A minibinder against a rhodanese-like domain

The starting design is a 78-residue minibinder that lays its strands, loops and a helix against helices and loops of the target, a rhodanese-like domain-containing protein from Gammaproteobacteria.

Target sequence: MQEKTPLEIKEMMASNPILKIVDVREQWEFDKCHIANSKHIPMGKIPDSIDYFEGSSEYVIVCHHGIRSRTVALYLEQNGVNNLYNLTGGLEKWSDDVDPDMEKYR

Starting design: QILKSFKEIETPLGFRIVEVEFELNNKTFPLKAYVAEINGEPWIEPSYRDGKASPEEEETLYDLLVKELKKRGYKILD

Modelled complex:
Amino acid sequence: MQEKTPLEIKEMMASNPILKIVDVREQWEFDKCHIANSKHIPMGKIPDSIDYFEGSSEYVIVCHHGIRSRTVALYLEQNGVNNLYNLTGGLEKWSDDVDPDMEKYR
Amino acid sequence: QILKSFKEIETPLGFRIVEVEFELNNKTFPLKAYVAEINGEPWIEPSYRDGKASPEEEETLYDLLVKELKKRGYKILD
Repeated sequence: MQEKTPLEIKEMMASNPILKIVDVREQWEFDKCHIANSKHIPMGKIPDSIDYFEGSSEYVIVCHHGIRSRTVALYLEQNGVNNLYNLTGGLEKWSDDVDPDMEKYR
Repeated sequence: QILKSFKEIETPLGFRIVEVEFELNNKTFPLKAYVAEINGEPWIEPSYRDGKASPEEEETLYDLLVKELKKRGYKILD
């Protein structure tokens, strides 16, 4: 699994048609804000959702600060999922660097 | 503002969830925080709420959660 900054992910989204964003935050966090077209799989449901990651796509795992998503990405690797990226700094850093209109929360 | 319950749950992903309930304004609010290890120390991300609190209640509940977690020795990612 590779760590990627918000600006790197923004560039990859523009150039990679098979890149998928997976948001592992809770429902209320997702409802407050999220990257457009993100797939929402709360972290607690990831063990039951490994089949979502089959195939040839590439996946960026995101959360609020990049900690939950790193843990999820490591778990998925241990379970045979490859082609994983972690959004470094999470949506907090994304709102700083890419989308200043995104609603922030604590 | 009364702490009603506090428990720690281990998950299959190798992280732990702290679940807590606070009573505020005669309502009970469940909150979650996530525990991960960073550089060998516990690290908590106390950003989860159930979404039913007013903005003022959310601020109060967040502060109560952070205070309770610090009191119990957790490090807070904030």

Binder L13 and F15 cover a largely nonpolar patch formed by target M43, I46, P47, T71 and Y75. Binder E45 hydrogen-bonds to target H65 and forms a salt bridge with target R68. Binder R49 rests against target W28, while binder E59, Y62 and D63 gather around target R106.

All structures and binding effects described here are computed, not measured. Each step makes replacements in the baseline, the best design so far. Residues belong to the binder unless marked as the target's.

1. For F15M, predicted binding improves on the baseline. Methionine keeps the ring's contacts with target M43 and T71 and also reaches target R68, suggesting that a flexible chain fits this surface better. Elsewhere, Y48 gains a backbone hydrogen bond to target W28. F15M is carried forward.

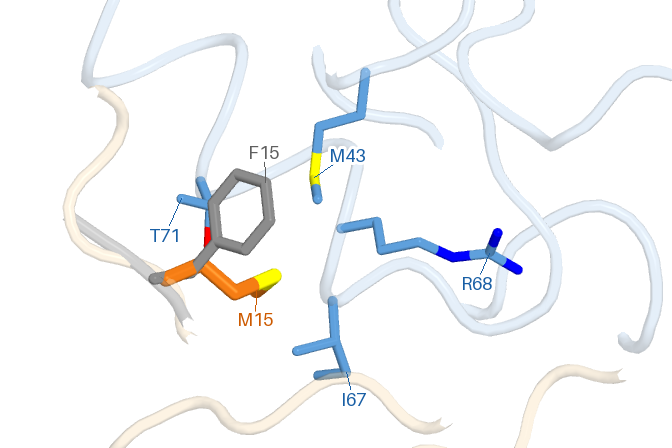
F15M beside target M43, I67, R68 and T71, with the old side chain gray, the new one orange and target residues blue. In every panel, a dashed line is a polar contact in that particular model; a bond that most other predictions lack is treated as absent in the text.

2. On this prediction, S47V+Y48M+D78N would make binding about the same. Position 47 trades a hydrogen bond to target E29 for nonpolar contact with target W28, while position 48 keeps only its backbone bond to that tryptophan. N78 grazes target H65 and E92. Gains and losses may cancel, and the baseline stays.

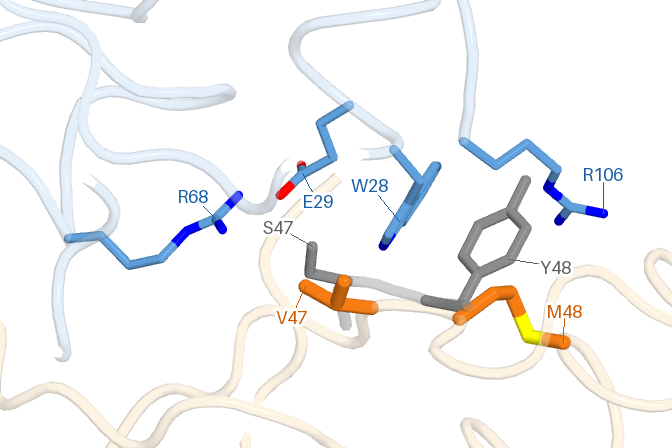
S47V+Y48M with target W28, E29, R68 and R106.

3. The Y48M variant's modelled grip is much as before. Methionine still lies against target W28, though the backbone bond goes. Y34 switches its hydrogen bond from target E26 to target R68, and L77 leaves target H65. The ring at 48 seems dispensable here, but the replacement is not kept.

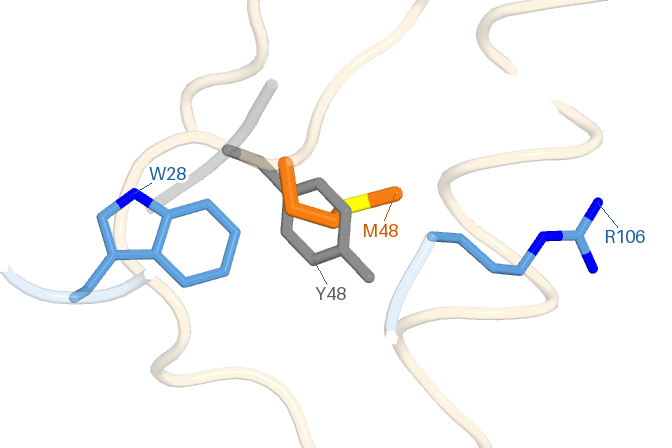
Y48M with target W28 and R106.

4. Predicted binding by the S47V+Y62F+L77V variant surpasses the baseline's. Position 47 gives up its bond to target E29 and leans on target R68. F62 stays against target R106, and V77 touches target I67 as well as H65. Y48 loses its backbone bond. No single replacement can be credited, and all three carry forward.

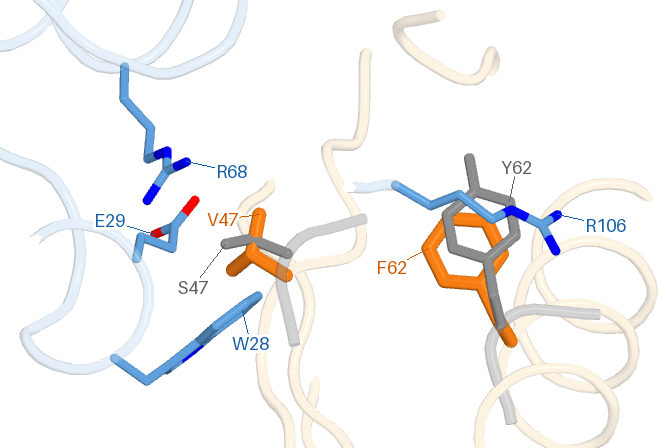
S47V+Y62F with target W28, E29, R68 and R106.

5. For K32L+R49K, the prediction is greatly weakened binding. Leucine cannot keep the salt bridge from K32 to target E26, and K49 only brushes target W28, where arginine sat against the ring. E59 also loses its salt bridge to target R106. Either replacement could be responsible, and neither is kept.

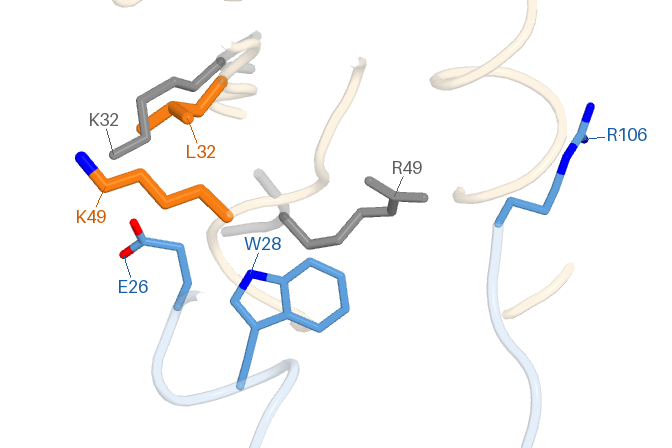
K32L+R49K with target E26, W28 and R106.

6. On this prediction, E10I+I44V+V77L would make binding stronger. Strand positions 10 and 44 have no steady target contact before or after, and the restored L77 meets target H65 and I67 as valine did. The benefit may be indirect, since L13 now reaches target T71 and A36 reaches target I67. This becomes the baseline.

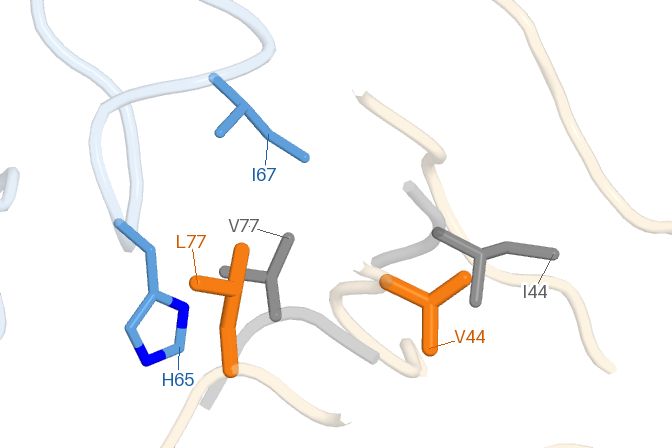
I44V+V77L with target H65 and I67.

7. The V47A+R49K+D63E variant's computed grip is looser than before. Loop positions 47 and 49 both lose touch with target W28. E63 keeps its charge but not the salt bridge to target R106, hinting that length matters there. E45 also loses a hydrogen bond to target H64. The baseline stays.

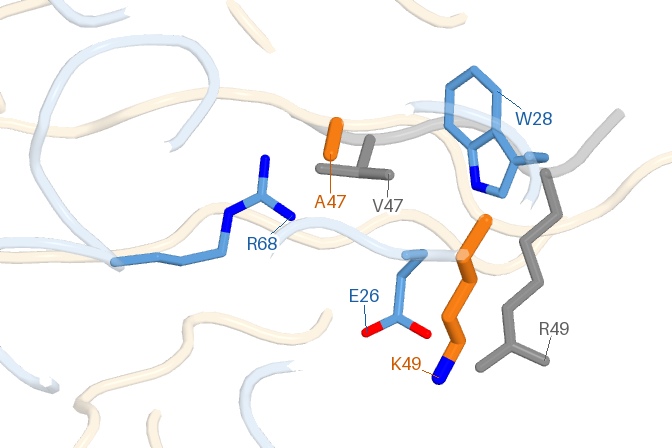
V47A+R49K with target E26, W28 and R68.

8. Predicted binding by the G14H+F62E variant trails the baseline's by a wide margin. H14 only skims target T71 and Q78. Despite its complementary charge, E62 makes no steady contact with target R106, and the neighboring D63 salt bridge goes too. Losing the ring is a plausible cause, though H14 may contribute. Both are dropped.

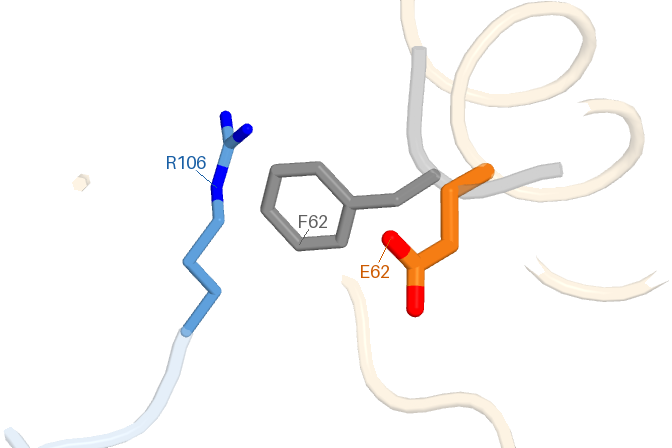
F62E with target R106.

9. For M15F+F62Y, predicted binding is weakened relative to the baseline. F15 touches target Y75 in place of target R68, and L13 withdraws from target M43, I46 and T71, perhaps crowded by the ring. Y62 remains against target R106. Neither return to the starting residue is kept.

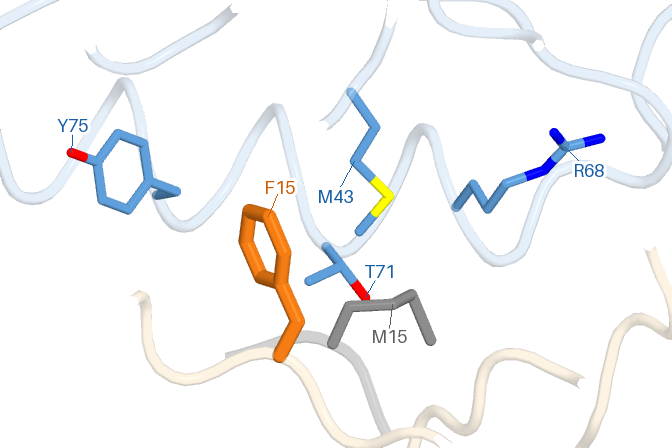
M15F with target M43, R68, T71 and Y75.

10. On this prediction, F62R would make little difference to binding. Arginine lies against target R106 as phenylalanine did, despite the like charge. Its flat guanidinium group can stack on another arginine, so shape may matter more than charge at this helix position. The baseline keeps F62.

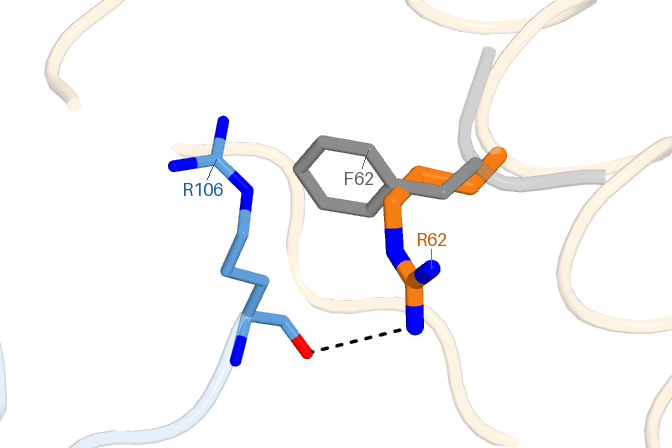
F62R with target R106.

11. The D78N variant's modelled grip is tighter than before. The terminal residue only grazes target H65 and E92 in either form, so contacts do not explain the gain. Removing a negative charge near target E92 may ease repulsion. D78N joins the baseline.

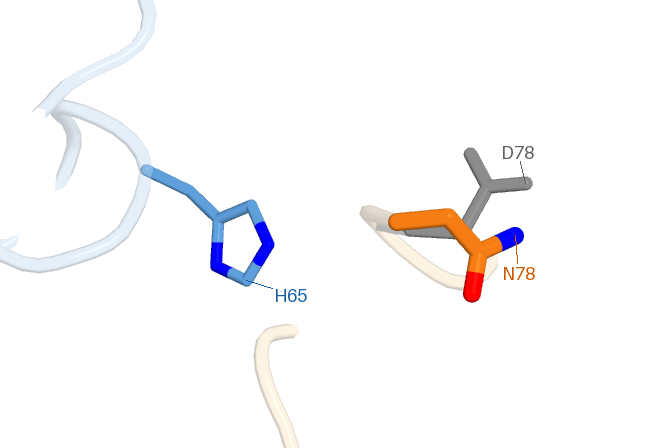
D78N with target H65.

12. Predicted binding by the L13F+E45R+R49M variant falls far behind the baseline's. The binder cannot be placed reliably, so its new contacts are unknown. The replacements alter the leucine on the nonpolar patch, the glutamate paired with target R68 and the arginine on target W28. Charge reversal at 45 is a reasonable suspect but is not isolated. None is kept.

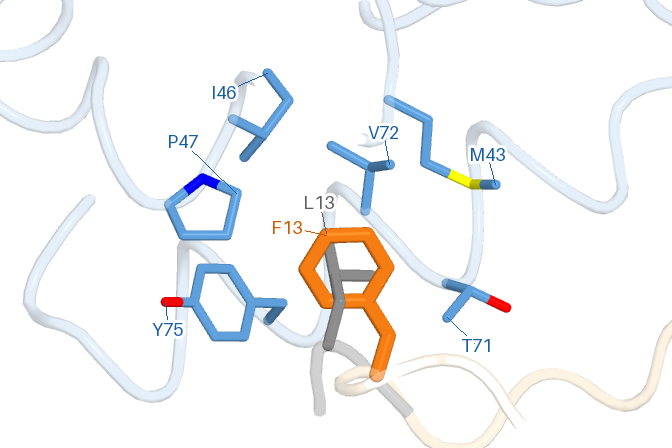
L13F with target M43, I46, P47, T71, V72 and Y75.

13. For V35Y+E45Q+D63N, the prediction is much weaker binding. Q45 still touches target H65 but loses the hydrogen bonds to target H64 and H65 and the salt bridge to target R68. N63 lets go of target R106, Y35 makes no steady contact, and L13 covers less of its patch. The missing charges probably matter, though tyrosine's bulk may too. The baseline stays.

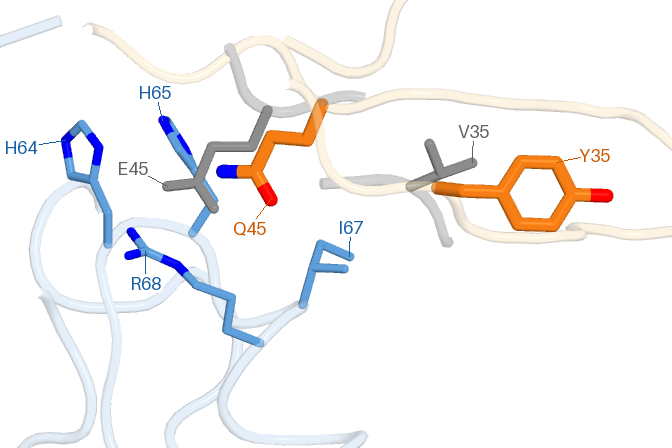
V35Y+E45Q with target H64, H65, I67 and R68.

14. On this prediction, I2K+D50N would make binding stronger. Neither strand position 2 nor loop position 50 touches the target steadily, before or after. Y48 gains contact with target R106, so a loop adjustment or the more positive overall charge may help. Both replacements carry forward.

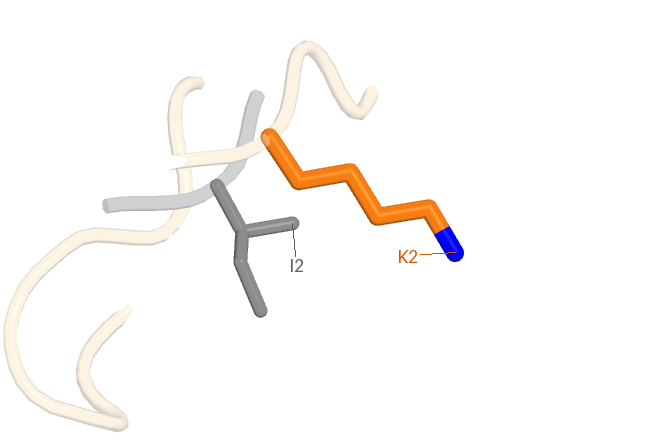
I2K, with no target residue near enough to draw.

15. The T28V variant's expected grip is about as tight as before. This strand position has no steady target contact with either side chain, and the two are similar in size. N78 gains a backbone hydrogen bond to target H65 without evident benefit. The baseline keeps T28.

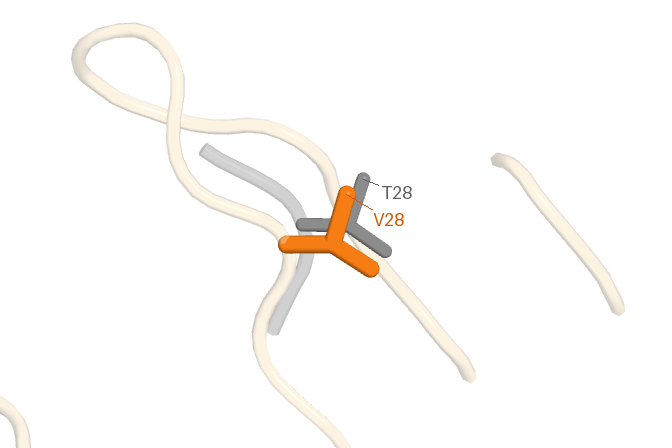
T28V, with no target residue near enough to draw.

16. Computed binding by the F62Y variant trails the baseline's. Both rings lie against target R106, but Y48 now loses its contact with that residue. Since arginine is tolerated at 62, the cost may come from where the hydroxyl sits rather than from polarity alone. F62 stays.

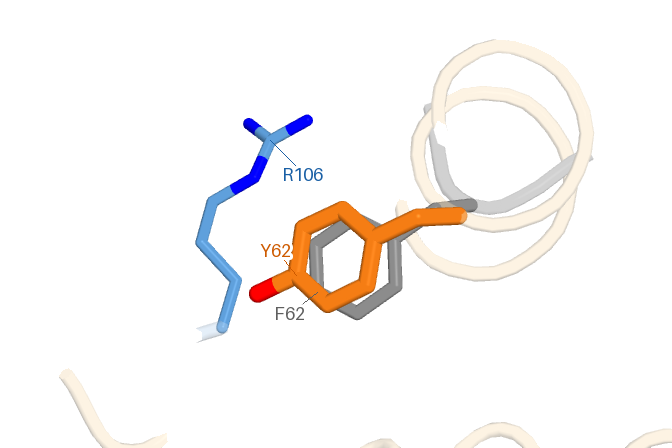
F62Y with target R106.

17. For R49G, predicted binding is sharply weakened. Glycine makes a backbone hydrogen bond to target W28 but has no side chain to cover the ring. Arginine suits tryptophan through its long chain and cation–π attraction, and the new bond apparently cannot compensate. R49 stays.

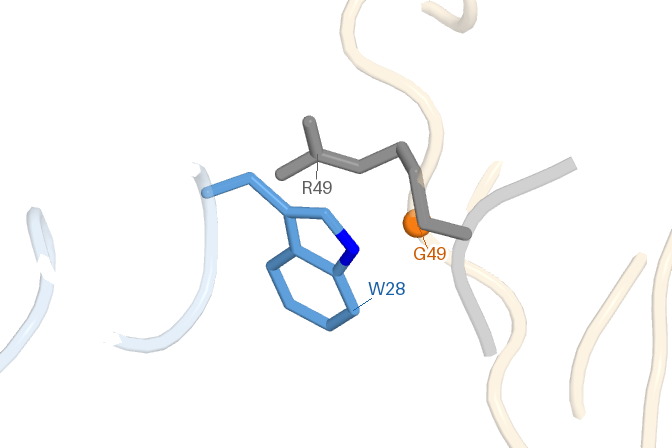
R49G with target W28.

18. On this prediction, A36Y would make binding far weaker. Tyrosine touches target I67 as alanine did, but L13 loses target I46, T71 and V72. The large ring may prop the sheet away from the nonpolar patch, outweighing new polar bonds from K32 and Y34 to target E26. A36 stays.

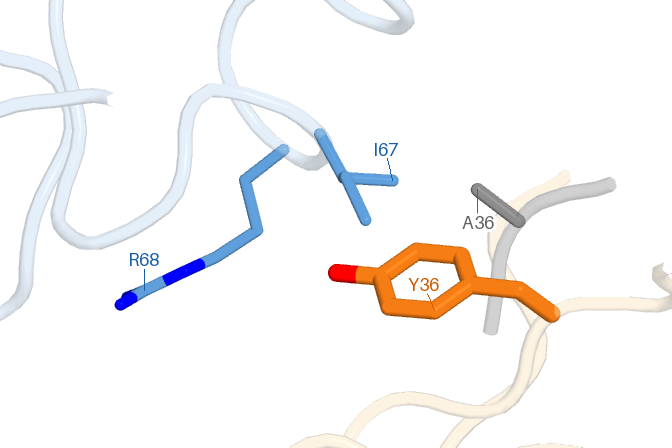
A36Y with target I67 and R68.

19. The M15L variant's modelled grip is far looser than before. Leucine keeps target M43 and T71 but misses target R68, and L13 again loses target I46, T71 and V72. Phenylalanine also misses that arginine, suggesting that the site favors methionine's unbranched reach over mere hydrophobicity. M15 stays.

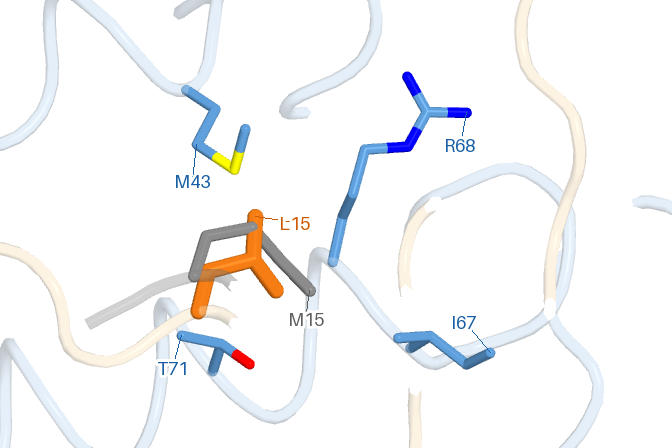
M15L with target M43, I67, R68 and T71.

The best design is the baseline set in step 14, which is predicted to bind far better than the start and has a confidently modelled interface. It carries I2K+E10I+F15M+I44V+S47V+D50N+Y62F+D78N.

Final design: QKLKSFKEIITPLGMRIVEVEFELNNKTFPLKAYVAEINGEPWVEPVYRNGKASPEEEETLFDLLVKELKKRGYKILN

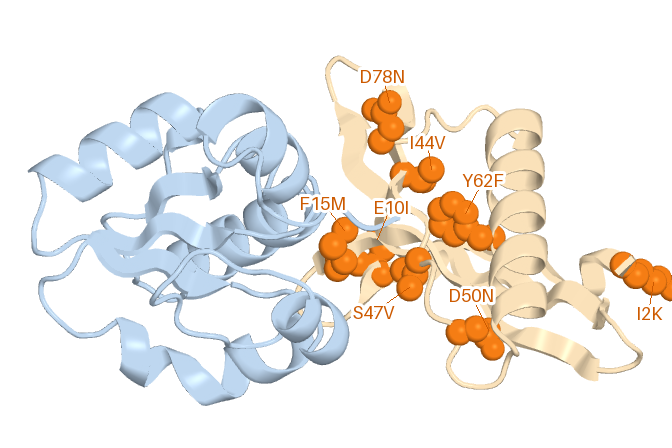
The final complex, with the target pale blue, the binder pale orange and side chains that differ from the start as orange spheres.

The predictions favor a close nonpolar fit, with L13 spread over target M43, I46, P47, T71, V72 and Y75, and a flexible methionine at 15 reaching target R68. Around target I67 they favor a small residue at 36, alongside Y34 and L77. Several of the largest predicted losses coincide with L13 slipping from its patch.

Around this core, the favored designs keep glutamate at 45 for target H64, H65 and R68, and arginine at 49 for target W28. They surround target R106 with E59, D63, Y48 and phenylalanine at 62, where arginine does about as well. Neutral asparagine is preferred to aspartate at 78.

Single replacements argue against leucine at 15, tyrosine at 36 or 62, and glycine at 49. Combined replacements argue, less directly, against losing the acids at 45 and 63, lengthening D63, removing K32, or placing lysine at 49 or glutamate at 62.